Q: The target is a bacterial type II toxin-antitoxin system RelE/ParE family toxin, with this sequence: MPLNYLKSYDRLFRKLTSPQQENAVKAIDALIEFINTGKKPQGLGLKKVRSDYWEIRLSVKNRIIFEFKSDIINFAFVGSHNEVKKFLKGKD

The starting binder is a nanobody, numbered sequentially along its chain: QLQLVESGGGLVQAGGSLRLSCTASGSTGNMGWFRQGPGKEREFVAVIILEFGYINYVDSVKGRFTISRDNAKNTLYLQMNSLKSEDTAVYYCAARRSISSDKMYWGKGTRVTVSS

Co-folded model of the target and the binder:
């Protein structure tokens, strides 16, 4: 399964604190394990949020948004609930 | 809640083929096969993630095993070709009702024995 990290994701990732960056890496690793094996770790928080867009939980307040299309995962956004809402409105 | 019933296990000679089936009592989001060999931990074999349209296999079975699904019958299949002695195991069907569900349901398993 190819993974892409879009420029929008990379820019937002760099703004995260070091512990938040570690949690983002762990959340993405958990997603990859689920996709590859069907074993879903507790707390992944995977859900569909738009036609091609999905979210996973980074923390209580923060989410990672990815697009899944043509067997490619594109990490598109990471941020708070309000920031995610703004991002997704741009995708309507 | 969700019942999974496997069938199709048995004794087969090395190099032979076998087809496993797993019928679910309701709709599912992802389904897969796991196996547990004698004295070993349960290991992943194959998965279908319907919401993604994605299929994956453990490397040791790639090119030999094929997972497929008949959505009308809620039935998952595992076609096992070119069987080897290391494929001897109890094969378990596993499923979730949706990709977002945390609960994973398991079948009771079906035994596959590959003889030389």
């Amino acid at each position: 399964m190819p993974l892409n990290y879009l420029k929008s994701y990379d820019r937002l990732f760099r703004k995260l604190t070091s512990p938040q960056q570690e949690n983002a890496v762990k959340a993405i690793d958990a997603l990859i394990e689920f996709i590859n094996t069907g074993k879903k770790p507790q707390g992944l928080g995977l859900k569909k949020v738009r036609s091609d867009y999905w979210e996973i939980r980074l923390s209580v307040k923060n989410r990672i948004i990815f697009e899944f299309k043509s067997d490619i995962i594109n990490f598109a956004f990471v941020g708070s609930h309000n920031e995610v809402k703004k991002f997704l409105k741009g995708k309507d | 809640q969700l019942q999974l019933v496997e069938s199709g296990g048995g004794l087969v000679q090395a190099g032979g083929s076998l087809r496993l089936s797993c019928t679910a009592s309701g709709s599912t989001g992802n389904m897969g096969w796991f196996r547990q060999g004698p004295g070993k931990e349960r290991e992943f074999v194959a998965v279908i993630i319907l919401e993604f349209g994605y299929i994956n296999y453990v490397d040791s079975v790639k090119g030999r095993f094929t997972i497929s699904r008949d959505n009308a019958k809620n039935t998952l299949y595992l076609q096992m070709n070119s069987l080897k002695s290391e494929d001897t195991a109890v094969y378990y069907c596993a499923a979730r009702r949706s990709i977002s569900s945390d609960k994973m349901y398991w079948g009771k398993g079906t035994r596959v024995t590959v003889s030389s």

A: Every structure and effect on binding here is a computed estimate, presumably sensible, but not a measurement.

Q: What does V to N at position 47 of the binder do?

A: Computed binding goes down. V47 rests against target T37, and with asparagine the binder has no reliable placement. A polar amide may be a poor substitute for valine's compact, branched shape. Valine stays.

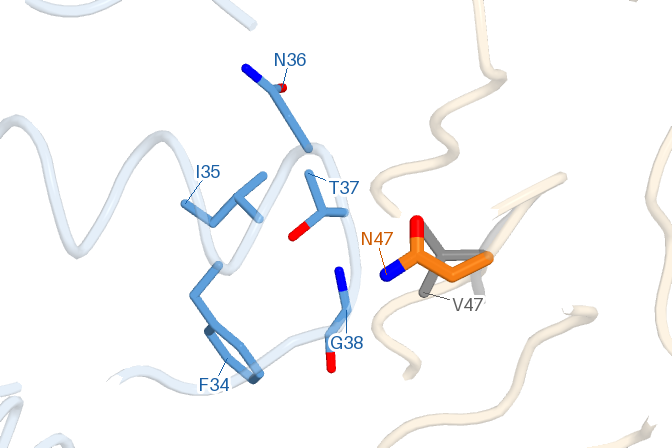
V to N at position 47 near target T37 and G38, with the old side chain gray, the new one orange and target residues blue. The close-ups each come from a single predicted structure, whose polar contacts are dashed; some don't hold up in repeat predictions, and the text doesn't count them.

Q: How about Y to L at position 54?

A: Computed binding is about level. Tyrosine touches target M1 and I35, while leucine touches M1 and F68. Binder I49 also reaches target F34, and binder N56 moves its hydrogen bond from the target backbone at N36 to I35. These trades seem to cancel, and the replacement is not kept.

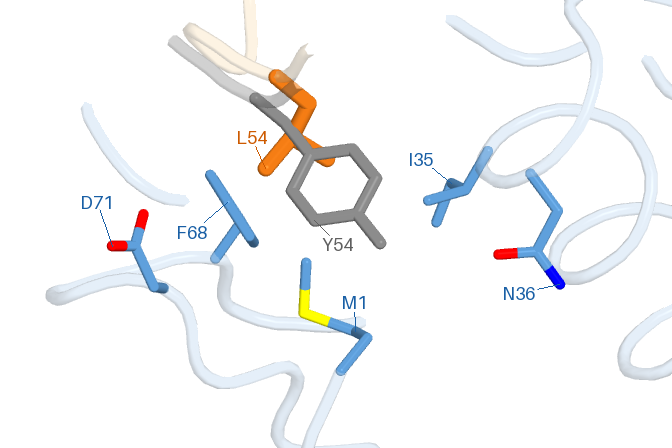
Y to L at position 54, with target M1, I35 and F68.

Q: What about F to Y at position 52 with R to N at position 96?

A: This candidate underperforms in silico. Binder F52 sits among target I35, W54, F66 and F68, and binder R96 lies along target K40. The new arrangement is uncertain. A hydroxyl may be unwelcome in that hydrophobic patch, but either replacement could be responsible.

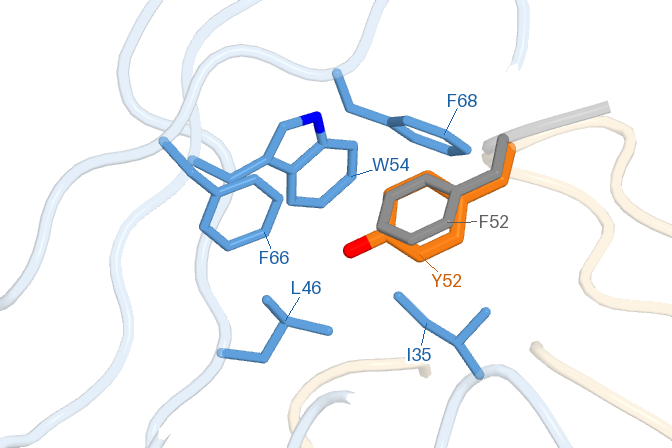
F to Y at position 52, with target I35, W54, F66 and F68.

Q: And F to I at position 52, alone?

A: It is expected to hurt. Phenylalanine's contacts with the hydrophobic patch give way to an unsettled pose. Isoleucine is also greasy, so shape probably matters: it is shorter and branches close to the backbone.

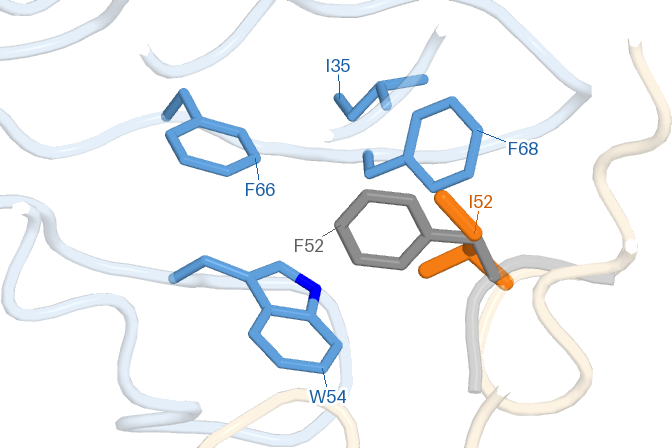
F to I at position 52, among target I35, W54, F66 and F68.

Q: What happens with E to M at position 51 and Y to L at position 54?

A: Computed binding drops. Beforehand, binder E51 leans on target W54, and binder Y54 on target M1 and I35; afterward, the contacts cannot be assigned dependably. Leucine alone is roughly neutral, which points toward the methionine or the combination. The starting design remains the best design so far.

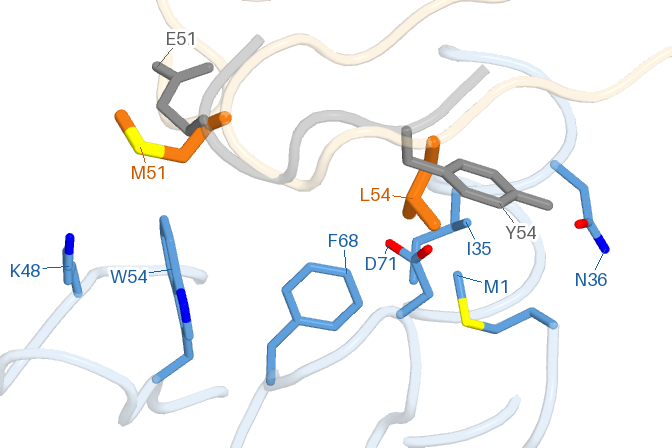
E to M at position 51 and Y to L at position 54, with target M1, I35 and W54.

Q: How does F to M at position 52 fare?

A: It outperforms the starting design in silico and becomes the best design so far. Methionine keeps the contacts with target I35, W54, F66 and F68. Binder Y54 now reaches target F68 and D71, and binder I49 reaches target F34, although binder E51 leaves target W54 and binder S100 loses its hydrogen bond to the target L46 backbone. A flexible, unbranched side chain may fit this patch better than a rigid ring or isoleucine.

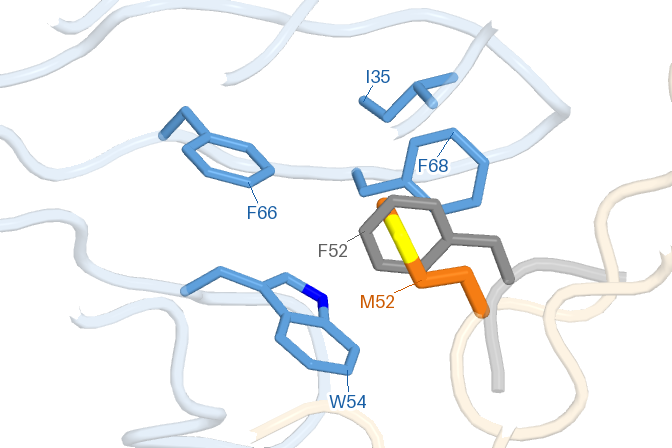
F to M at position 52, among target I35, W54, F66 and F68.

Q: With M52 in place, what about D to S at position 102?

A: That is expected to hurt. Binder D102 forms a salt bridge with target K40, and the serine candidate finds no convincing pose. Leaving the lysine without a negative partner is a likely cause.

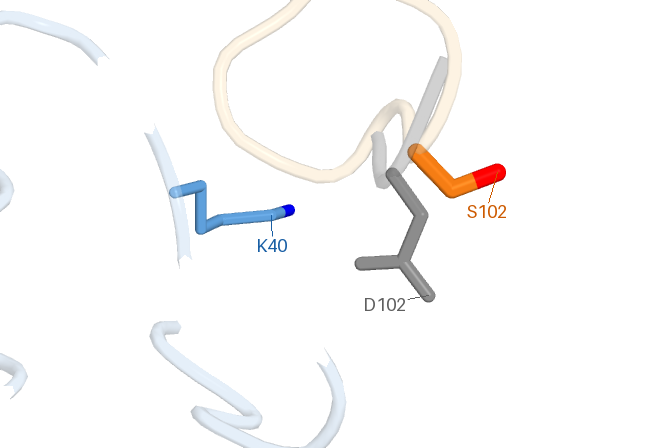
D to S at position 102, beside target K40.

Q: And I to Y at position 99?

A: Computed binding falls sharply. Binder I99 nestles against target F34, L46 and W54, while its backbone hydrogen-bonds to target K40. With tyrosine, no trustworthy complex emerges, perhaps because the large, polar-tipped ring does not fit there.

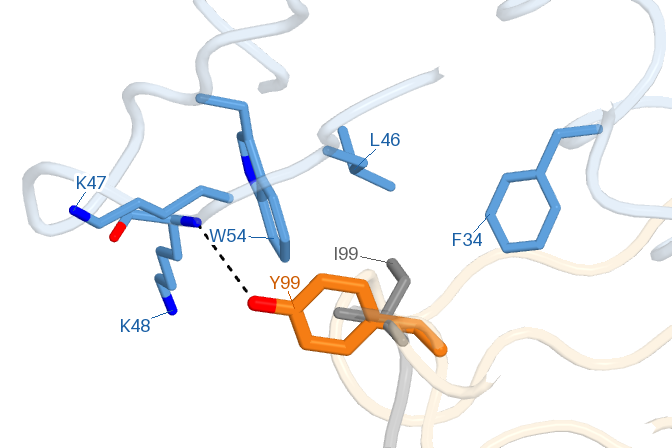
I to Y at position 99, with target F34, L46 and W54.

Q: What comes of V to T at position 47 with Y to L at position 54?

A: The pair performs about the same in silico and is not carried forward. Where valine meets target T37, threonine meets G38. Leucine retains target M1, I35 and F68 but loses D71. Binder N56 shifts its hydrogen bond to the target I35 backbone and rests against N36, which binder F44 stops touching. Threonine shares valine's branched shape, which may be why it is tolerated here while asparagine fares worse.

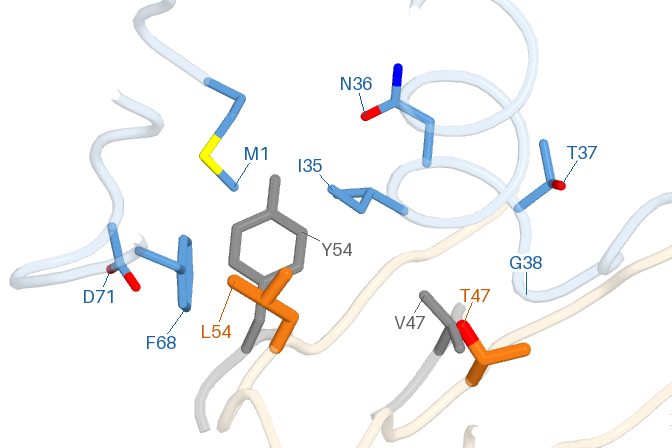
V to T at position 47 and Y to L at position 54, with target M1, T37, G38 and F68.

Q: What about I to Y at position 99 together with M to T at position 104?

A: This candidate underperforms badly in silico. Binder I99 lies against target F34, L46 and W54, whereas binder M104 only grazes target G38. Neither new side chain can be placed with confidence. Tyrosine alone causes a large predicted loss, so it is the probable cause, and threonine offers no rescue.

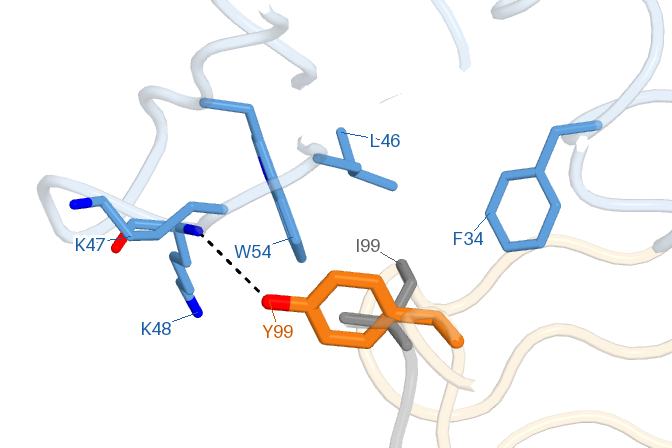
I to Y at position 99, near target F34, L46 and W54.

Q: And G to Y at position 53?

A: Computed binding hardly moves. Glycine and tyrosine alike merely brush target D71, so the added ring appears to have room but little to hold. Glycine stays.

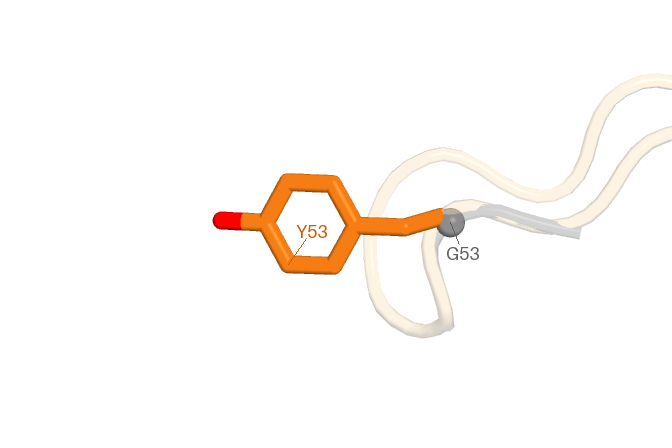
G to Y at position 53, with no target residue near enough to draw.

Q: How does S to W at position 100 do?

A: Computed binding goes down. The backbone of binder S100 hydrogen-bonds to target K40, and tryptophan leaves the docking in doubt. Its bulk may keep this loop from lying close to the target.

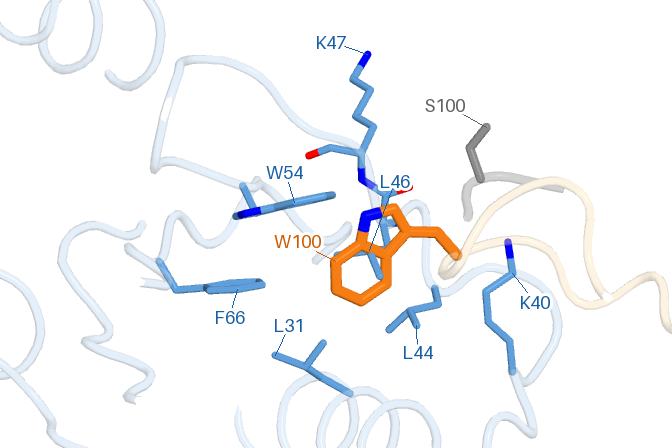
S to W at position 100, laid onto the earlier design's pose near target K40, L46 and W54.

Q: What about R to E at position 96?

A: It is expected to make little difference. Arginine lies along target K40 and hydrogen-bonds to the target G38 backbone; glutamate instead forms a salt bridge with K40. Binder V47 gains contact with G38, but binder D102 loses its salt bridge and binder S100 its backbone hydrogen bond to K40. The lysine seems to swap partners for no net gain, and R96 stays.

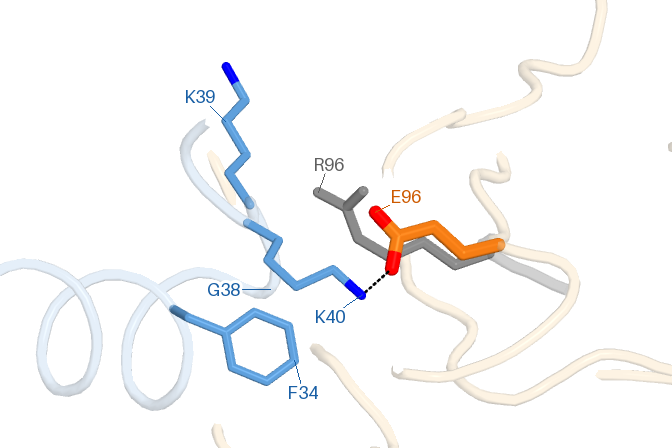
R to E at position 96, with target G38, K39 and K40.

Q: And S to W at position 101?

A: That replacement is expected to hurt a great deal. Binder S101 also hydrogen-bonds to target K40 through its backbone, and the tryptophan candidate has no well-defined position on the target. A big ring plausibly disrupts the loop around the lysine.

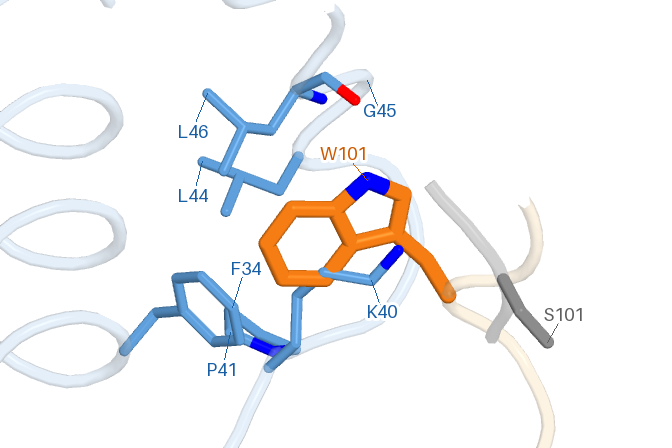
S to W at position 101, laid onto the earlier design's pose near target K40, P41 and L46.

Q: What does N to L at position 30 do?

A: Computed binding goes up by a wide margin, and L30 joins M52 in the best design so far. Asparagine touches target F34, while leucine covers both F34 and G38. Binder N56 gains packing against target N36, though binder I49 loses target F34 and binder I99 loses its backbone hydrogen bond to target K40. The likely benefit is a nonpolar side chain against the aromatic ring, in place of an amide that is costly to remove from water.

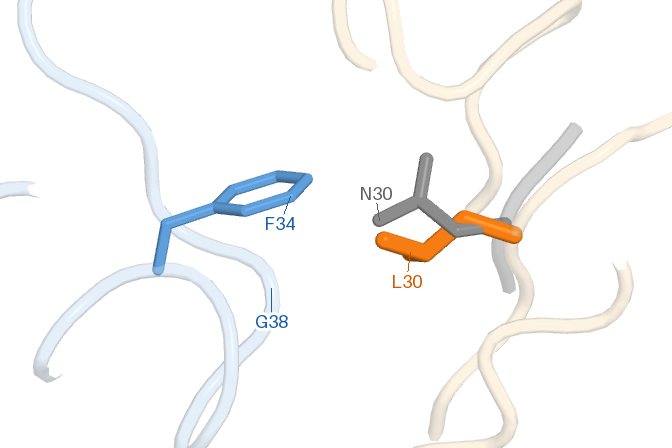
N to L at position 30, with target F34 and G38.

Q: From there, what about N to H at position 56?

A: It underperforms in silico. Histidine still touches target N36 but lacks asparagine's hydrogen bond to that residue's backbone. Binder V47 also loses target T37, and binder M52 loses target F66. The hydrogen bond may help seat this whole face of the binder.

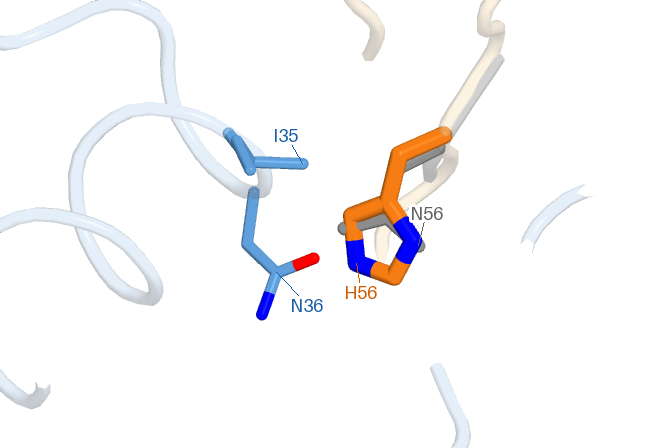
N to H at position 56, beside target I35 and N36.

Q: And E to Y at position 51?

A: Computed binding goes down steeply. In the best design so far, binder E51 is again against target W54, and tyrosine touches the same residue. The contacts do not explain the loss.

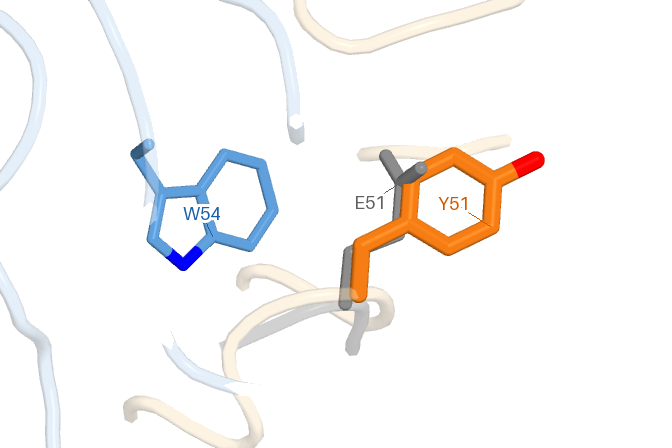
E to Y at position 51, beside target W54.

Q: What about I to V at position 99 with S to D at position 101?

A: Together they are expected to help, and both are kept. Valine preserves isoleucine's contacts with target F34, L46 and W54, and aspartate preserves serine's backbone hydrogen bond to target K40. Binder D102 gains contact with target Q42. A smaller hydrophobic residue may ease the fit, or extra negative charge may suit the lysine, but neither replacement can be credited separately.

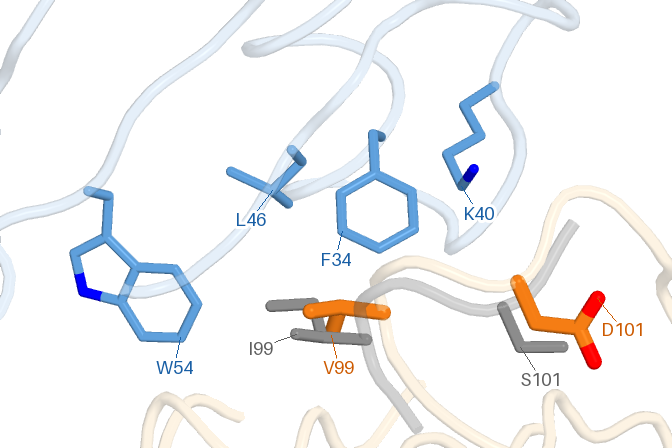
I to V at position 99 and S to D at position 101, with target F34, K40, L46 and W54.

Q: Which design is best overall?

A: The one carrying L30, M52, V99 and D101. It far outperforms the start in silico, with a confidently predicted interface. Its sequence is: QLQLVESGGGLVQAGGSLRLSCTASGSTGLMGWFRQGPGKEREFVAVIILEMGYINYVDSVKGRFTISRDNAKNTLYLQMNSLKSEDTAVYYCAARRSVSDDKMYWGKGTRVTVSS

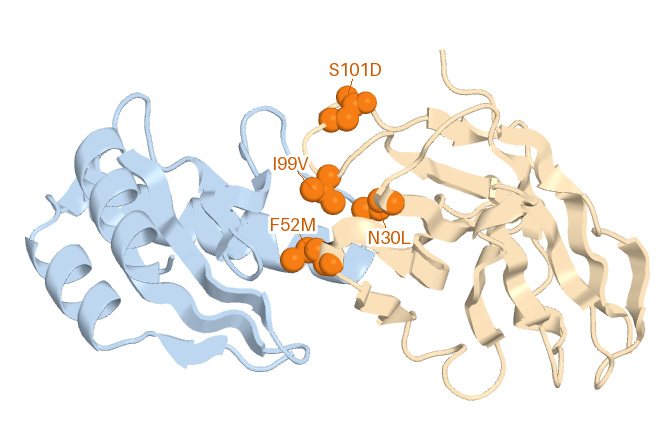
The whole final complex, with the target pale blue, the binder pale orange and side chains that differ from the start as orange spheres.

Q: What does this target want from a binder?

A: The predictions favor moderately sized hydrophobic side chains on its nonpolar surfaces: leucine at binder position 30 against target F34 and G38, flexible methionine at 52 among target I35, W54, F66 and F68, and a compact aliphatic residue at 99 against target F34, L46 and W54. Around these, they favor a small branched residue at binder position 47 and accept tyrosine or leucine at 54.

They also favor polar anchors: binder N56 hydrogen-bonded to the target backbone, and an acidic partner for target K40, supplied by binder D102, with small residues such as serine at 100 and aspartate at 101 alongside.

They disfavor bulky aromatics at binder positions 99 to 101, tyrosine at 51, isoleucine at 52, asparagine at 47, histidine at 56, and removing the negative charge that pairs with target K40.